# Fitting a nanobody to a Tfx family protein

The target is a Tfx family DNA-binding protein from Methanoregula, or possibly one domain of it. Its site spans helices and neighbouring loops, mixing greasy side chains with charged ones. All structures and effects here come from a prediction model, and real binding may differ.

Target sequence: MLKKNSILTNRQKEVLRYRRDGLAQWQVAQILNVSESAISVVERAAKKNIRLAKKTLDAFYTMDARFFCTIKEGANLFEAIVMIADEANKAGFTITADPVELVRQLRTENPECINDQAVRGYIKVFIRDNGQVYFECFYE

Starting nanobody: QVQLVESGGGLVQAGGSLRLSCAASGFKGRKYNMYWYRQAPGKEREWVAAIIKDGDYQEYADSVKGRFTISRDNAKNTVYLQMNSLKPEDTAVYYCYVYSGGAYWGQGTQVTVSA

This is the structural model for those sequences.
Amino acid sequence: MLKKNSILTNRQKEVLRYRRDGLAQWQVAQILNVSESAISVVERAAKKNIRLAKKTLDAFYTMDARFFCTIKEGANLFEAIVMIADEANKAGFTITADPVELVRQLRTENPECINDQAVRGYIKVFIRDNGQVYFECFYE
Amino acid sequence: QVQLVESGGGLVQAGGSLRLSCAASGFKGRKYNMYWYRQAPGKEREWVAAIIKDGDYQEYADSVKGRFTISRDNAKNTVYLQMNSLKPEDTAVYYCYVYSGGAYWGQGTQVTVSA
Repeated sequence: MLKKNSILTNRQKEVLRYRRDGLAQWQVAQILNVSESAISVVERAAKKNIRLAKKTLDAFYTMDARFFCTIKEGANLFEAIVMIADEANKAGFTITADPVELVRQLRTENPECINDQAVRGYIKVFIRDNGQVYFECFYE
Repeated sequence: QVQLVESGGGLVQAGGSLRLSCAASGFKGRKYNMYWYRQAPGKEREWVAAIIKDGDYQEYADSVKGRFTISRDNAKNTVYLQMNSLKPEDTAVYYCYVYSGGAYWGQGTQVTVSA
């Protein structure tokens, strides 16, 4: 029986690997002996699969967490995150991560909703009983 | 218990400089990230700068980049905000903030920049 390791196809993994190594799409196309447009299609499909997998995990992790607030378009990350930490502390919760750690988490996991220091779209904030924070990003 | 005390505020003319200090106590040798915020009358509190406890990483709001410098002296448990080329829109109460098992705010120091 075949055991599925990921929703990414082997071709998608291969293209992403070259791209993370710094090769441009035309360089990957030369290596794989296909058109640049074919590489573009594969990469776009790979990125879509990654986004959907993240949203699946978002849904799973938020099932038993409390919705706390929404961070709106244009909000500064440090202003929003510190306000969240302060309000959660007043409510009797202790967030386990420092604001700079939460900002780094947002930038790493939700780059599509971040424009440098500000939010694009909006972000729903969930807090678990153990103080872990989870973000659900919405843009477009 | 954790306490944060800001100082160094005052009245200054546009184009002038001020240096704010935030003295922290009660961390029992623990290192902490520090943040500067400000609040002008009738406005929401806004982030100004951040400095990481163990690194040389600092980050600044776009409105103050190139004019303000955050620094720390860990031996004195003090974080500084050097404010140069001050503008009237910099007028605010400046607060320091630490998150360490909870949120801690200083009482604030007034900065007033006259035209």

Numbering runs sequentially along each chain, not by an antibody scheme. The target offers hydrophobic F78, V82, P99 and V100, acidic E79, D86 and D98, and basic R104 and R107. Every mutation is in the binder, and each candidate is built on the baseline, the best design so far.

## Across CDR1, CDR2 and CDR3

The first candidate is Y35N+Y97I. In CDR1, Y35 rests against the target's F78 and P99 and hydrogen-bonds to D98 and the V100 backbone, while Y97 in CDR3 covers V82. With this pair included, the binder is predicted to fall far below the baseline. The model cannot place it reliably, perhaps because the smaller side chains leave hydrophobic surface uncovered.

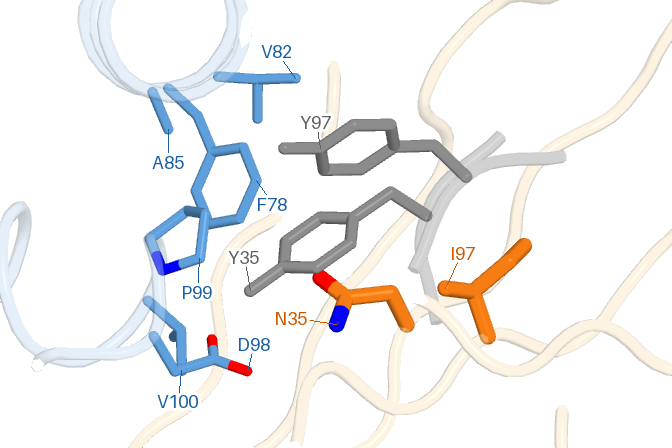
Y35N+Y97I near the target's F78, V82, D98 and V100, with old side chains gray, new ones orange and target residues blue. The close-ups each come from a single predicted structure, whose polar contacts are dashed; the text counts only contacts that most of the models share.

G102V+A103Y enlarges CDR3 residues that only graze the target, both at N89 and A103 also at D86. Set against the baseline, its computed binding is far inferior. No dependable pose emerges. Tyrosine may be too bulky here, though the mutations can't be judged separately.

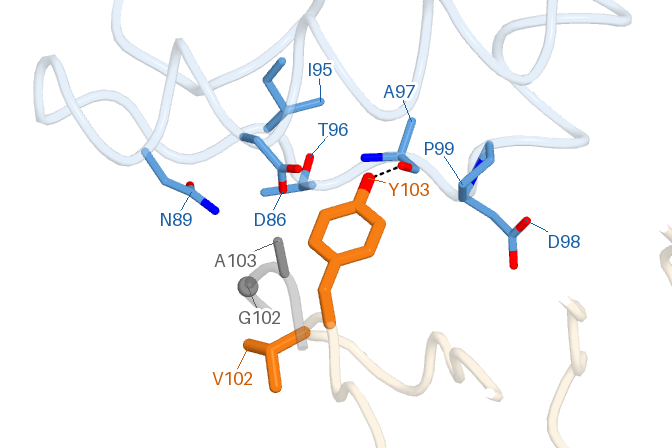
G102V+A103Y beside the target's D86 and N89.

E59T+A103N pairs another change at A103 with one in CDR2, where E59 leans on the target's F78 and forms a salt bridge with R107. The predicted interaction suffers badly. The docking is uncertain, but threonine has no charge to offer R107, a plausible cost.

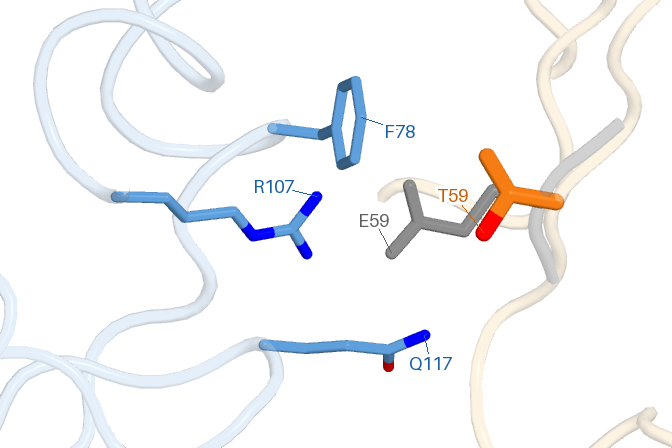
E59T laid onto the baseline's pose, with the target's F78, R107 and Q117.

Y99T+G101S stays within CDR3. Y99 lies against the target's A85, I95 and P99 and hydrogen-bonds to the I95 backbone, while G101 brushes T94. Modelled recognition of the target is much poorer. There is no trustworthy complex to inspect, though threonine is probably too short to do the tyrosine's job.

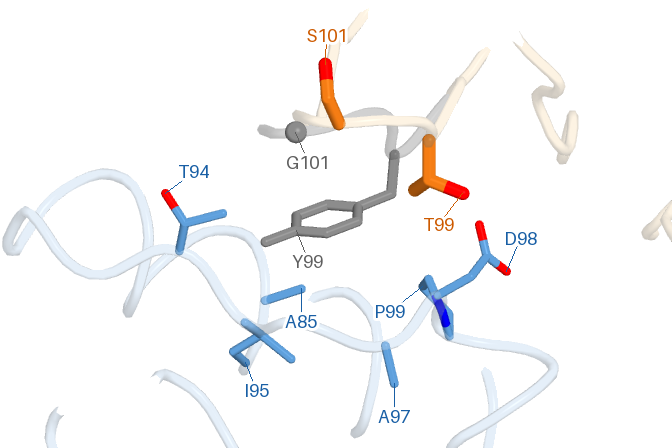
Y99T+G101S laid onto the baseline's pose, near the target's A85, T94, I95 and P99.

Y97E+Y99F changes the tyrosines that meet the target's V82 and I95. I'd call it a heavy loser for predicted binding. Its placement is again unresolved. Putting a charge by greasy V82 could be responsible, as could removing the hydroxyl that reaches the I95 backbone.

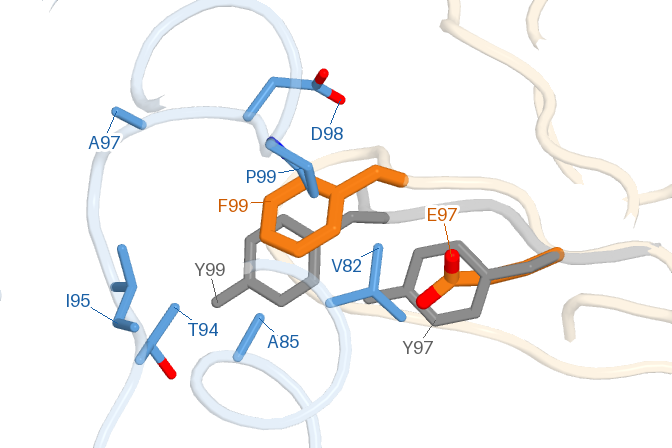
Y97E+Y99F laid onto the baseline's pose, near the target's V82, I95 and P99.

E59Y+A103T replaces the binder's partner for F78 and R107, along with the alanine near D86. Judged against the baseline, it confers greatly diminished binding in the model. No convincing pose results. A ring might suit F78, but it cannot form the salt bridge.

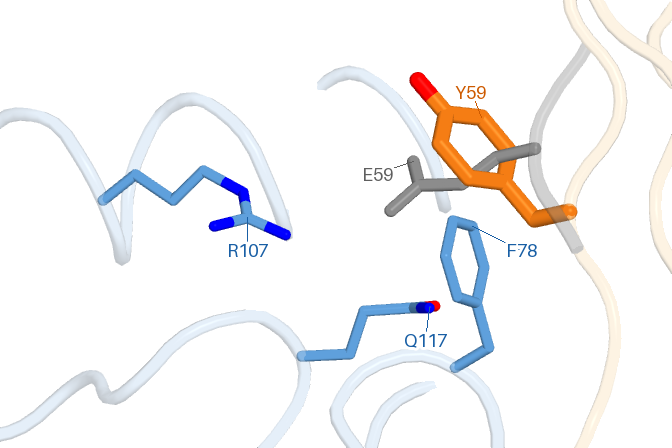
E59Y among the target's F78, R107 and Q117.

E59F+A103D revisits those same contacts. A binder carrying both is expected to trail the baseline by a wide margin. Its orientation is unsettled, and aspartate may repel the target's D86. Still, these E59 candidates all give up the negative charge, which suggests that it matters.

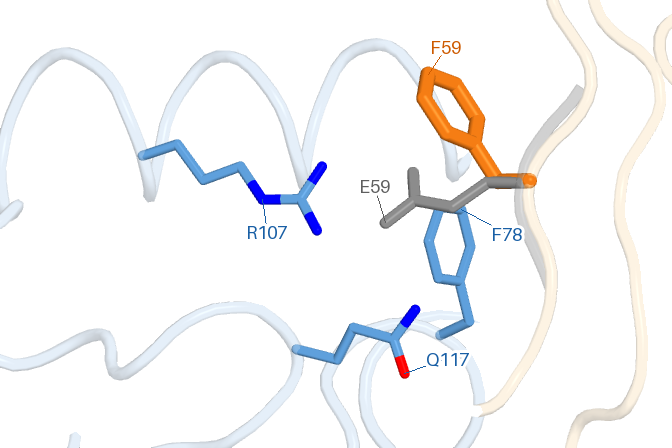
E59F laid onto the baseline's pose, with the target's F78, R107 and Q117.

## Around CDR2 and the hydrophobic patch

K53H alters a CDR2 residue with no consistent target contact. Its predicted binding proves superior, and it becomes the baseline. Histidine makes no lasting contact either. Elsewhere, the binder's R45 gains a salt bridge with the target's D86, while the binder's W105 loses its hydrogen bond there. The contacts don't really explain the gain.

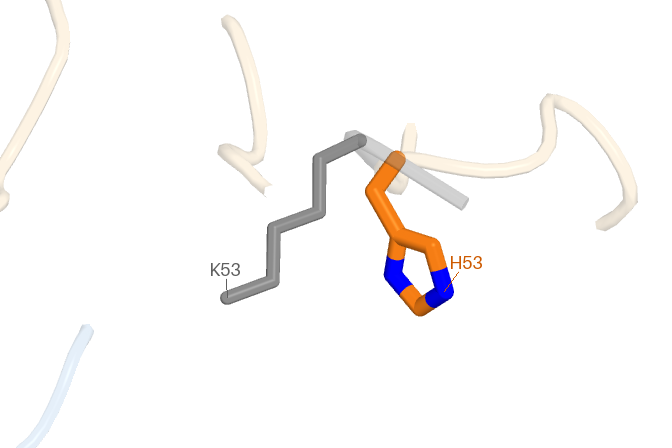
K53H, with no target residue close enough to draw.

Y57E changes a CDR2 tyrosine that skims the target's R104 and R107. The modelled interaction suffers severely. Glutamate does form a salt bridge with R104, but the binder's R45 loses D86 and its E59 loses a hydrogen bond to Q117. An exposed charge pair may be poor compensation for the ring.

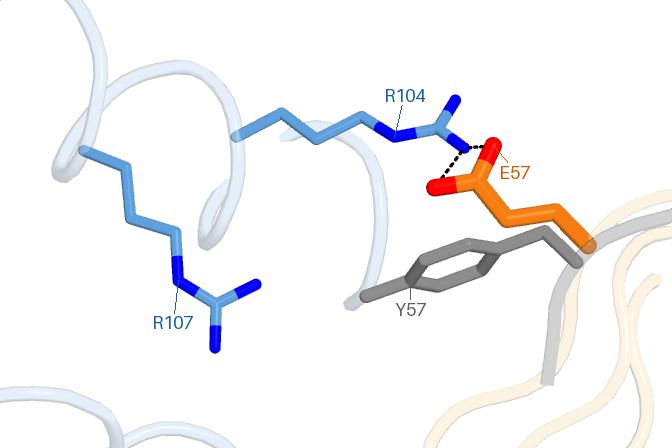
Y57E facing the target's R104 and R107.

Y35A+G102L removes the ring that touches the target's F78, P99, V100 and D98, and enlarges the glycine near N89 and T94. Predicted recognition is far poorer. Neither new residue keeps hold of the target, and the binder's I52 slips off V100. The binder's N33, A50 and Y57 pick up contacts, apparently too little to make up for the tyrosine.

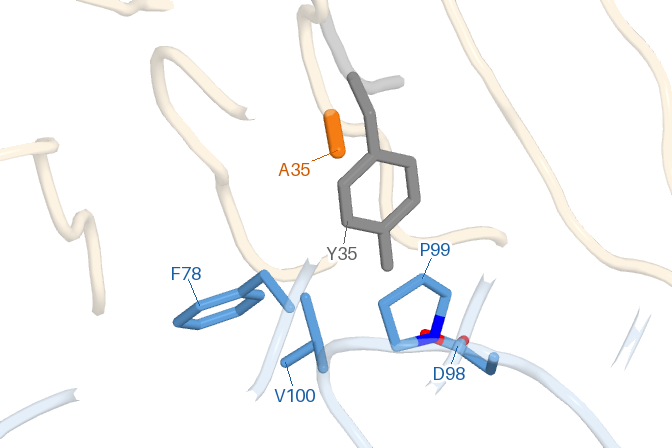
Y35A near the target's F78, D98, P99 and V100.

I52T+G102R changes that same glycine and the CDR2 isoleucine resting on the target's V100. I'd call this a winner for computed binding, and both mutations join K53H in the baseline. T52 only grazes V100 and R104, and R102 finds no stable partner, but the binder's Y37 and A50 now press against F78. The nanobody may be seated better, though neither mutation can be credited alone.

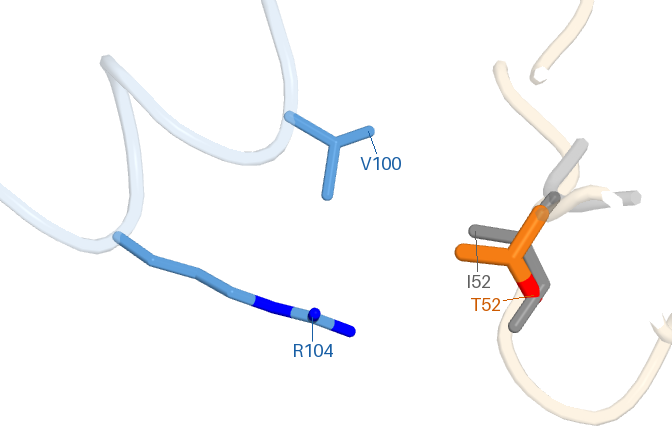
I52T beside the target's V100 and R104.

Y57E returns on this baseline, where the tyrosine still lightly touches the target's R104 and R107. It confers diminished predicted binding, though less drastically than before. The R104 salt bridge forms again and the binder's N33 reaches V100, but its A50 leaves F78. Opposite charges evidently don't guarantee a better fit.

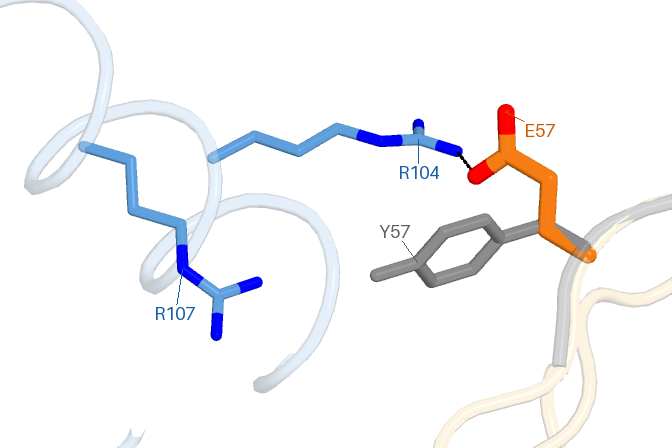
Y57E on the updated baseline, with the target's R104 and R107.

Y35M+Y97H swaps the tyrosine that covers the target's F78, P99 and V100, and the one over V82. With both changes, the binder is expected to underperform the baseline badly. Methionine keeps the hydrophobic contacts but loses the hydrogen bond to the V100 backbone. Histidine only skims V82 and P99, and the binder's Y37 pulls away from F78 and E79. Greasiness at position 35 seems insufficient to hold this patch together.

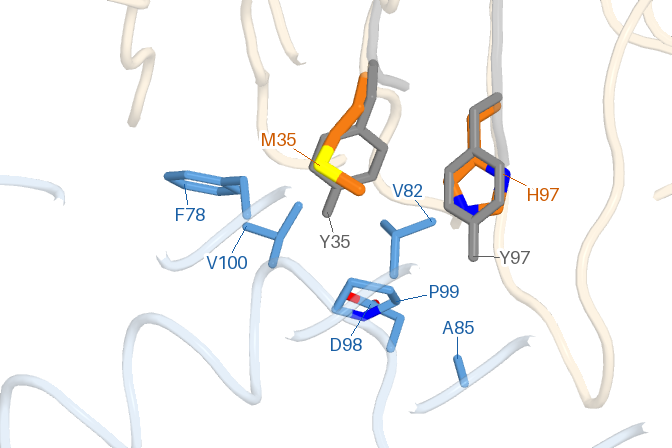
Y35M+Y97H near the target's F78, V82, P99 and V100.

## The edges by D86 and R107

Q58I+A103N changes residues in CDR2 and CDR3 that have no persistent target contact in this baseline. Its modelled binding is superior, so both are carried forward. I58 stays out of contact, while N103 hydrogen-bonds to the target's D86 and the V82 backbone. The binder's T52 and Y57 also settle onto V100, and Y57 hydrogen-bonds to R107.

Asparagine's small, neutral amide seems well suited to the acidic D86, although Q58I may contribute indirectly. That makes E59T the likelier culprit in the earlier pairing with A103N.

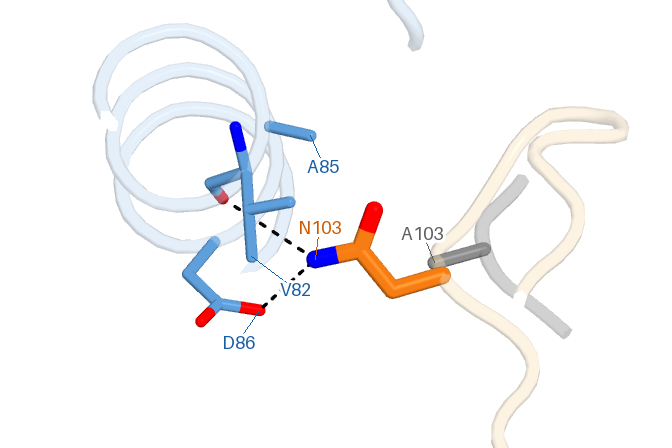
A103N beside the target's V82, A85 and D86.

Y57E+N103Y replaces the tyrosine now engaging the target's V100 and R107, and the asparagine bonded to D86 and V82. The predicted interaction suffers greatly. The model finds no reliable arrangement, plausibly because both edges lose their hydrogen bonds and tyrosine crowds position 103.

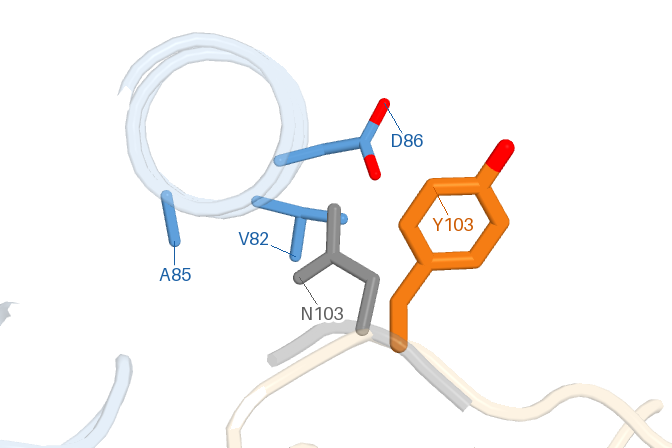
N103Y beside the target's V82, A85 and D86.

## The whole interface

The best design carries I52T+K53H+Q58I+G102R+A103N. It is predicted to bind far better than the start, with a confidently modelled interface.

Final sequence: QVQLVESGGGLVQAGGSLRLSCAASGFKGRKYNMYWYRQAPGKEREWVAAITHDGDYIEYADSVKGRFTISRDNAKNTVYLQMNSLKPEDTAVYYCYVYSGRNYWGQGTQVTVSA

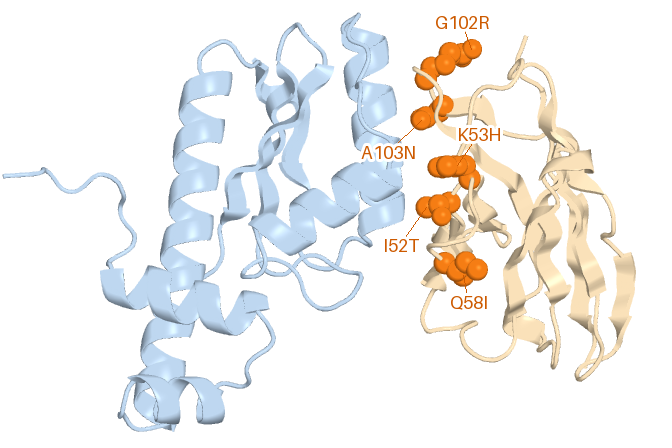
The final complex, with the target pale blue, the binder pale orange and side chains that differ from the start as orange spheres.

The predictions favor aromatic cover for the target's F78, V82, P99 and V100, supplied by the binder's Y35, Y37, W47, Y97, Y99 and W105. Tyrosine looks especially useful at 35 and 99, where it also hydrogen-bonds to target backbone. The framework positions 37, 47 and 105 were never varied, so their case rests on contacts alone.

Around that core, the model prefers glutamate at binder position 59 for the target's R107, tyrosine at 57 for V100 and R107, and asparagine at 103 for D86. Threonine fits at 52, while H53, I58 and R102 have no clear direct role.

The clearest thing to avoid is glutamate at 57, despite its tempting salt bridge. On the evidence of paired mutations, the predictions also discourage replacing Y35, Y97 or Y99, neutralizing E59, and putting a bulky or acidic side chain at 103.